Scientist: What is the target?

Colleague: A helix-turn-helix transcriptional regulator from Eubacteriales, possibly just one domain of it. The site is mostly helical, with a short loop. These binding calls come from predicted structures and computed outcomes, not from experiments.

Scientist: Here is the target: MQINKLKARMIEQGYTQRRLADSMGITVQTLNSKINGRSVFSLNEAISISKILDIKNPEEIFFTSTSQKCNDMS

And the starting nanobody, numbered sequentially rather than by an antibody scheme: QVQLVESGGGSVQPGGSLRLSCVVSGYTSSIDALGWFRQVPGKGLEWVSGIVWDDSSAYYADSVKGRFTISQDNAKNTVYLQMNSLKPEDTAMYYCAALGKGYDDYDDEMYWGKGTQVTVSS

Predicted structure:
Amino acid sequence: MQINKLKARMIEQGYTQRRLADSMGITVQTLNSKINGRSVFSLNEAISISKILDIKNPEEIFFTSTSQKCNDMS
Amino acid sequence: QVQLVESGGGSVQPGGSLRLSCVVSGYTSSIDALGWFRQVPGKGLEWVSGIVWDDSSAYYADSVKGRFTISQDNAKNTVYLQMNSLKPEDTAMYYCAALGKGYDDYDDEMYWGKGTQVTVSS
């Protein structure tokens, strides 16, 4: 996951972590864990964030990795 | 808290250059990202450029790519916007904004400067 691209999109769209969590319908604690890499965004969460932040190519943020995880994006 | 002070605005002819500065003070270690926004009277706020604080990754709106450069000087807690090849449509109030946290990782805010005017006219 390209977390710095997500942070850049958040400031571009004027979203705090708290506002984004509210829009997603999750706790800010849950979102904080995912943003800081302590847990992983699900596919549904990646879709939800992409709709909220108007991300055209979510695969560039959520599905890019130097270690490449194949076939477990459910 | 985080405080932002912009400077470097002014009047310039088309094709000219200006460098904006945003000096950041307060809890600077809590900043995730900083950006430049602009507003023409009667229009909404437009994002111009952003920089991620910890790795200095730079991002630009399509309308300014190749003409504007955002950079960071961590020693001075300052973010710069170098604006080259200025056009009349770049005339706006330019605001520096930061996404940062208070004492709690979950209590984040968007911090804004007061703005600096850029006017491009012949």
């Amino acid at each position: 996951m390209q977390i710095n691209k997500l942070k850049a999109r958040m400031i571009e769209q004027g979203y705090t972590q708290r506002r984004l969590a509210d829009s997603m319908g999750i706790t800010v604690q849950t979102l904080n864990s995912k943003i800081n890499g302590r847990s992983v965004f699900s596919l549904n969460e990646a879709i939800s964030i992409s709709k909220i932040l108007d991300i055209k190519n979510p695969e560039e943020i959520f599905f890019t990795s130097t270690s490449q995880k194949c076939n477990d994006m459910s | 808290q985080v405080q932002l002070v912009e400077s470097g605005g002014g009047s310039v002819q088309p094709g000219g250059s200006l460098r904006l500065s945003c000096v950041v003070s307060g809890y600077t270690s809590s900043i995730d990202a900083l950006g430049w926004f602009r507003q023409v009277p009667g229009k909404g706020l437009e994002w111009v450029s952003g920089i991620v604080w910890d790795d200095s990754s730079a991002y630009y709106a399509d309308s300014v790519k190749g003409r504007f450069t955002i950079s960071q000087d961590n020693a001075k807690n300052t973010v710069y916007l170098q604006m080259n090849s200025l056009k009349p449509e770049d005339t706006a109030m330019y605001y520096c904004a930061a996404l940062g946290k208070g004492y709690d990782d979950y209590d984040d805010e968007m911090y804004w400067g007061k703005g600096t005017q850029v006017t491009v006219s012949s």

How do they meet?

Colleague: The binder's A33, F37, L99 and M110 surround target I11. CDR2 covers target N4, K5 and A8, binder D32 forms a salt bridge with target K7, and CDR3 reaches target Q17, R18 and the helix bearing V28, Q29 and N32.

Scientist: What does D55S/L99I do to the binder?

Colleague: It is predicted to stabilize the complex and becomes the parent. In CDR2, S55 keeps the hydrogen bond to target N4, and S57 adds another. In CDR3, I99 stays against target I11 and T16 but leaves M10. Binder D107 gains a salt bridge to target R18, while D32 loses its own. Neither mutation can be credited alone.

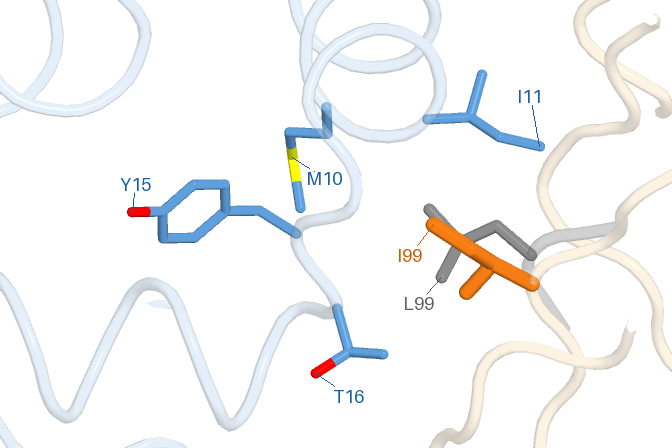
L99I beside target M10, I11, Y15 and T16, with the old side chain gray, the new one orange and target residues blue. The close-ups each come from a single predicted structure, whose polar contacts are dashed; a bond that most other predictions lack is treated as absent in the text.

Scientist: And K101F/D108Q, both in CDR3?

Colleague: Predicted affinity is about unchanged, so the parent stays. K101 had no steady contact, whereas F101 lies against target K7, M10, Q17 and I35, its backbone hydrogen-bonding to N32. But Q108 gives up the aspartate's hydrogen bonds to the backbone of target Q17 and R18. The effects may cancel.

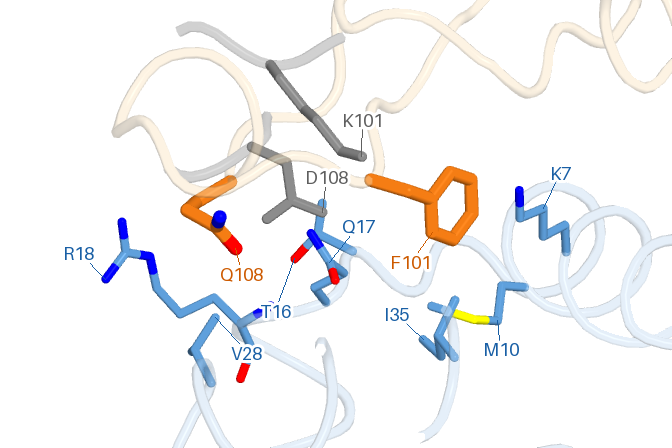
D108Q and K101F with target K7, M10, T16, Q17, R18, V28 and I35.

Scientist: What about D54S/D108Q?

Colleague: That is a predicted loss. CDR2 position 54 has no steady contact either way. Q108 keeps the bond to target Q17's backbone but drops the one to R18's. A carboxylate probably suits those backbone amides better than a longer, neutral side chain.

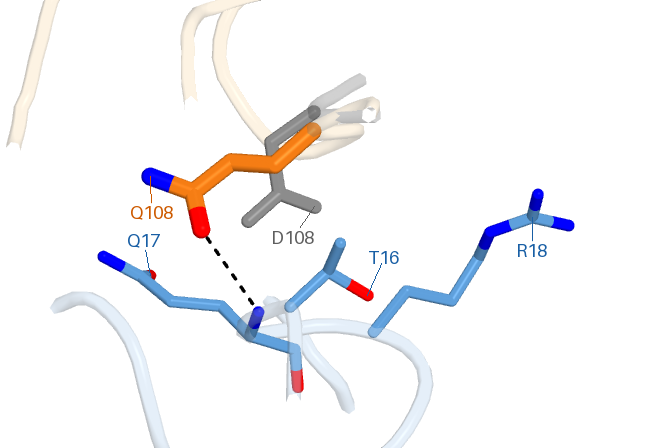
D108Q near target T16, Q17 and R18.

Scientist: How does Y106T/E109H fare?

Colleague: It is a poorer predicted binder. In CDR3, Y106 rested on target V28, Q29 and N32 and hydrogen-bonded through its backbone to R18; the smaller threonine holds none of this. Position 109 only grazes target T16 either way, so the missing ring is the likelier cause.

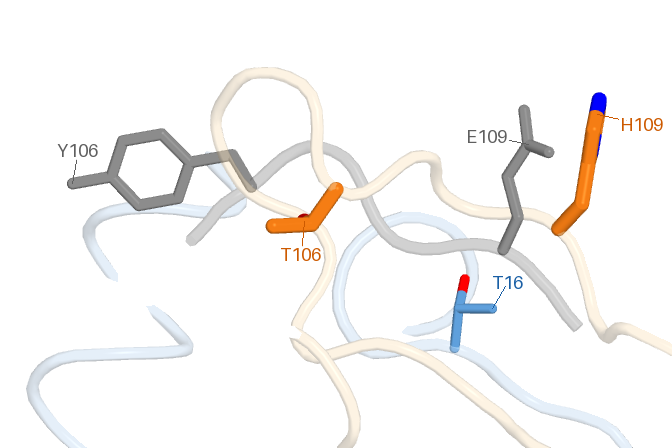
Y106T and E109H near target T16, with the old binder laid onto the new pose.

Scientist: Suppose we take A33M/Y59F.

Colleague: Predicted affinity is far lower, and the binder cannot be placed reliably. A33 in CDR1 sat against target I11, and Y59 in CDR2 against N4, K5 and A8. Methionine may crowd I11, though the lost tyrosine hydroxyl could also matter.

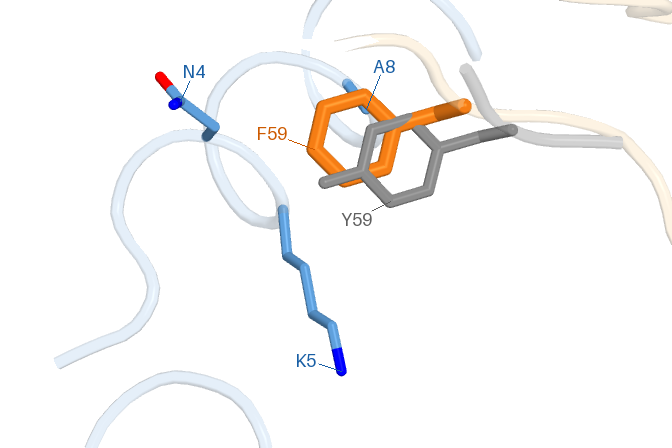
Y59F beside target N4, K5 and A8.

Scientist: What happens with D54S/K101F?

Colleague: A predicted gain, and this variant becomes the parent. S54 merely brushes target N4, while F101 again meets K7, M10, Q17 and I35 and bonds through its backbone to N32. Its ring plausibly covers nonpolar surface that lysine left unused. Together with the D108Q variants, this suggests that F101 helps and Q108 offsets it.

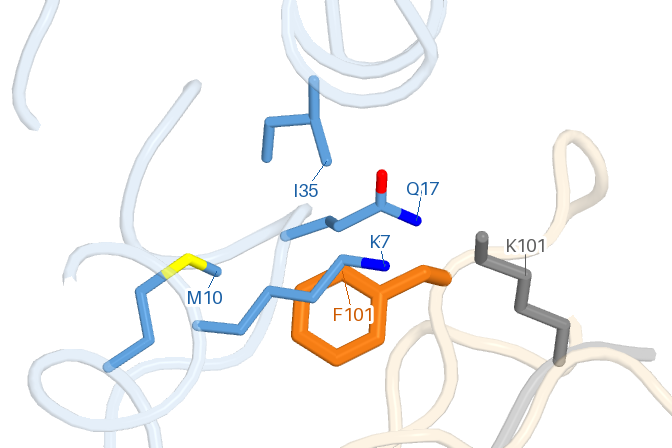
K101F among target K7, M10, Q17 and I35, with the old binder laid onto the new pose.

Scientist: And A97R/I99M, at the base of CDR3?

Colleague: It is predicted to destabilize the complex, and the contacts don't explain why. M99 touches target M10, I11 and T16, as isoleucine does in the parent, and position 97 remains only marginally in contact with I11.

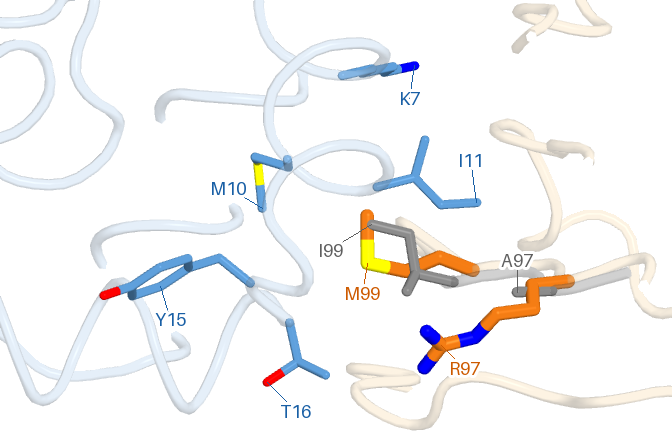
I99M and A97R with target K7, M10, I11, Y15 and T16.

Scientist: What does V52Q/G102I give?

Colleague: A large predicted loss, with no dependable binding arrangement. V52 in CDR2 nestled against target N4 and K7, and the backbone of G102 in CDR3 hydrogen-bonded to Q17 and N32. Either spot may lack room for a bigger residue.

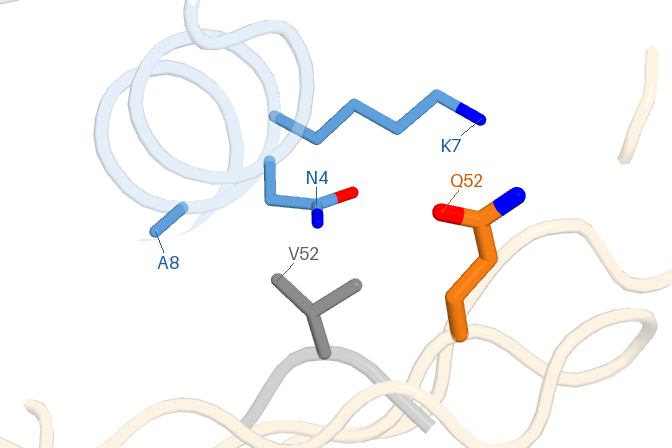
V52Q near target N4, K7 and A8.

Scientist: How about F101D/Y103F?

Colleague: That is a much poorer predicted binder. D101 hardly reaches target Q17 and N32, abandoning the ring's contacts with K7, M10 and I35. F103 settles against target N32, which tyrosine only skimmed. Replacing a hydrophobic ring with a short, charged group is probably the main cost.

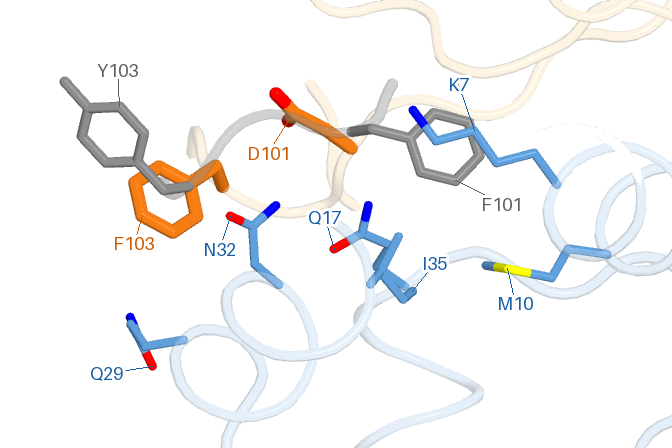
F101D and Y103F with target K7, M10, Q17, Q29, N32 and I35.

Scientist: And S55D/Y103L?

Colleague: Predicted affinity is higher, making this the parent. L103 lies along target V28, Q29 and N32, where a compact hydrophobic side chain seems to fit better than tyrosine. Position 55 returns to aspartate, touching target N4 without serine's hydrogen bond. Leucine looks like the contributor, though it is not isolated.

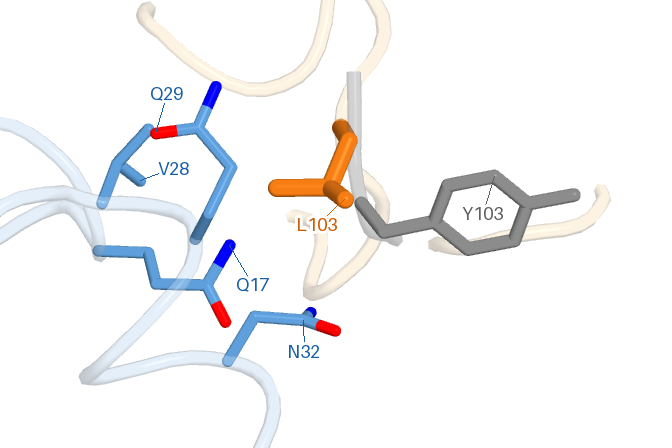
Y103L beside target Q17, V28, Q29 and N32.

Scientist: What comes of D32W/Y59L?

Colleague: It is predicted to destabilize the complex severely. In CDR1, W32 trades the salt bridge to target K7 for contact with K7, M10, I11 and Q17 and a hydrogen bond to Y15's backbone. L59 moves from target K5 toward N4 and K7, keeping A8. The whole binder shifts, and F37 leaves target I11, so the added bulk may disrupt the existing fit.

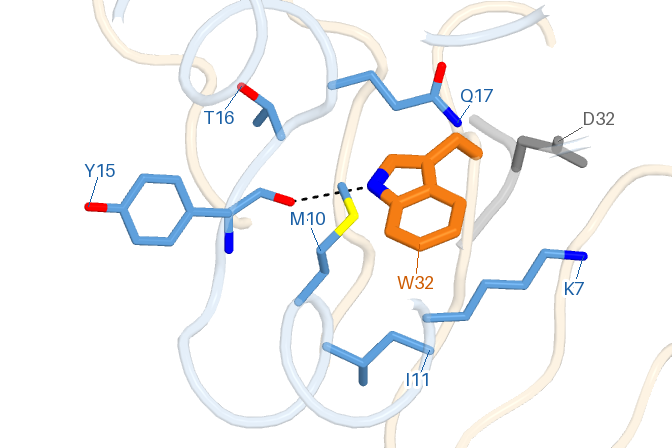
D32W with target K7, M10, I11, Y15, T16 and Q17, with the old binder laid onto the new pose.

Scientist: And D32E/L103G?

Colleague: The predicted loss is large. E32 preserves the salt bridge to target K7, but G103 lets go of V28, Q29 and N32, and neighboring G102 loses its bond to Q17. Removing leucine probably leaves that helix uncovered and the loop looser.

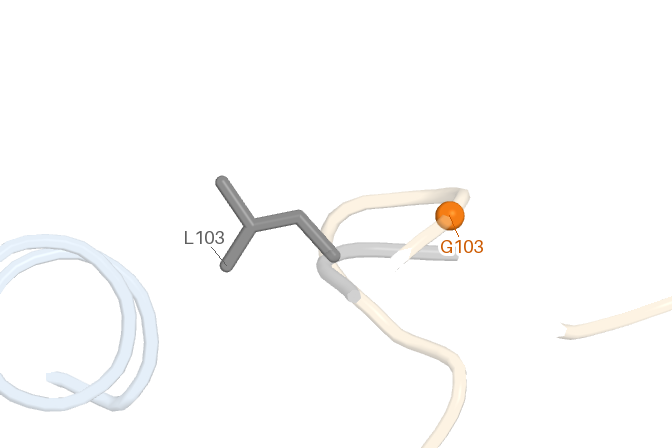
L103G, with the old binder laid onto the new pose and no target residue close enough to draw.

Scientist: What about D32G/L34F in CDR1?

Colleague: Predicted affinity is lower. Glycine forfeits the salt bridge to target K7, while position 34 stays at the fringe of I11. CDR3's backbone hydrogen bonds also change partners. The missing charge may be responsible, but so may the bulkier phenylalanine.

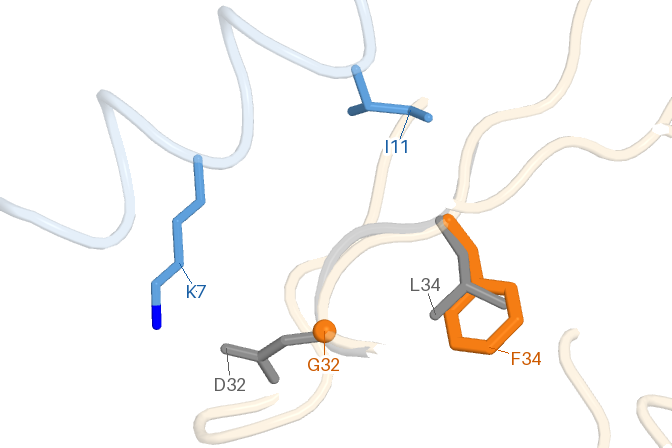
D32G and L34F near target K7 and I11.

Scientist: How does G35D/L103Q do?

Colleague: It is a far poorer predicted binder, with no trustworthy placement. G35 in CDR1 sat just at the edge of target I11, where aspartate might bury a charge. Glutamine also replaces the leucine that covered target V28, Q29 and N32. Either could be costly.

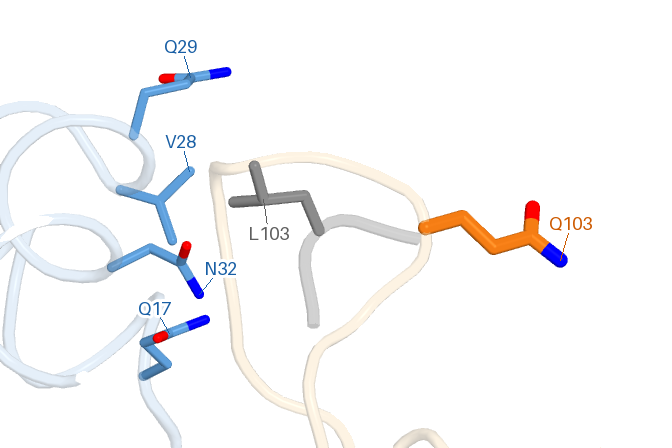
L103Q near target Q17, V28, Q29 and N32, with the variant laid onto the earlier design's pose.

Scientist: And I99R/E109T?

Colleague: Predicted affinity falls sharply, and the model finds no convincing complex. I99 lay against target M10 and I11, a hydrophobic pair presumably ill suited to arginine. E109 had only a glancing contact with target T16, making it the weaker suspect.

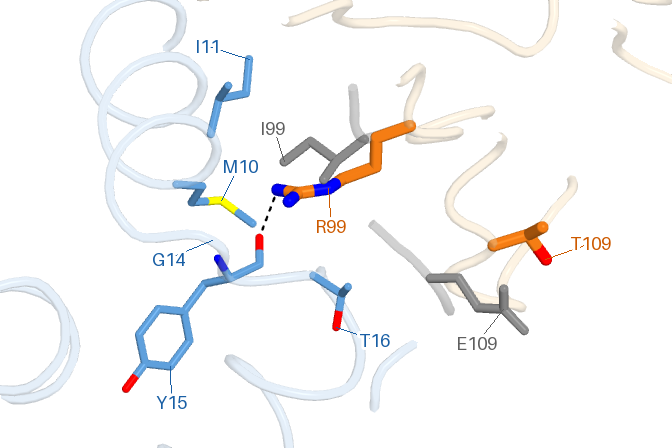
I99R and E109T with target M10, I11, G14, Y15 and T16.

Scientist: What does A33E/F101V do?

Colleague: It brings a large predicted loss and leaves the binder's position uncertain. A33 fitted against target K7 and I11, where glutamate adds bulk and charge. Valine is probably too short to span target K7, M10 and I35 as F101 did.

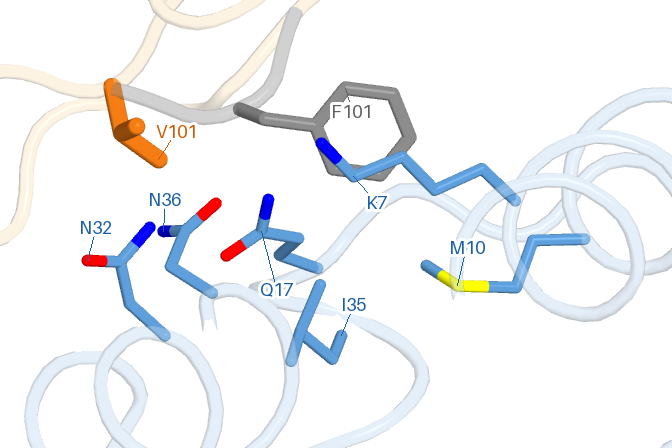
F101V among target K7, M10, Q17, N32, I35 and N36.

Scientist: Which design is best overall?

Colleague: The parent carrying D54S/L99I/K101F/Y103L, with D55 restored. Its predicted affinity is far higher than the starting design's, and its interface is modelled confidently.

Its sequence is: QVQLVESGGGSVQPGGSLRLSCVVSGYTSSIDALGWFRQVPGKGLEWVSGIVWSDSSAYYADSVKGRFTISQDNAKNTVYLQMNSLKPEDTAMYYCAAIGFGLDDYDDEMYWGKGTQVTVSS

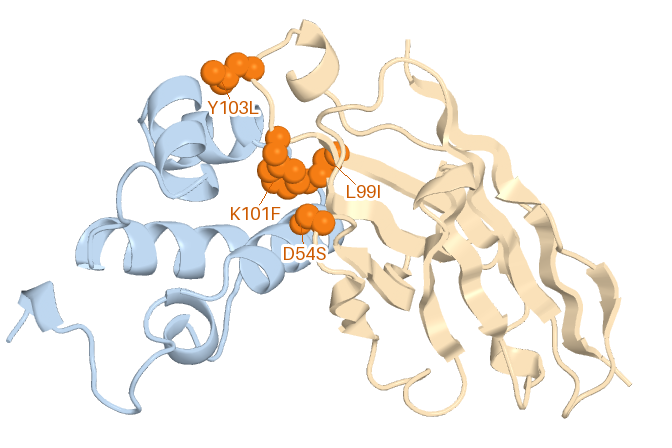
The final complex, with the target pale blue, the binder pale orange and side chains that differ from the start as orange spheres.

Scientist: So what does this target want from a binder?

Colleague: The predictions favor hydrophobic CDR3 side chains: I99 against target M10 and I11, the F101 ring across K7, M10 and I35, and L103 along V28, Q29 and N32. Framework F37 and W47 cover target I11 and E12, while V52 and Y59 cover the stretch from N4 to A8. Acidic binder residues, D32 and D108, pair with target K7 and R18.

They also favor keeping binder positions 33, 35 and 102 small, and avoiding charge at 99 or 101, a tryptophan at 32, or a tiny or polar residue at 103. Because the mutations came in pairs, each preference remains an inference.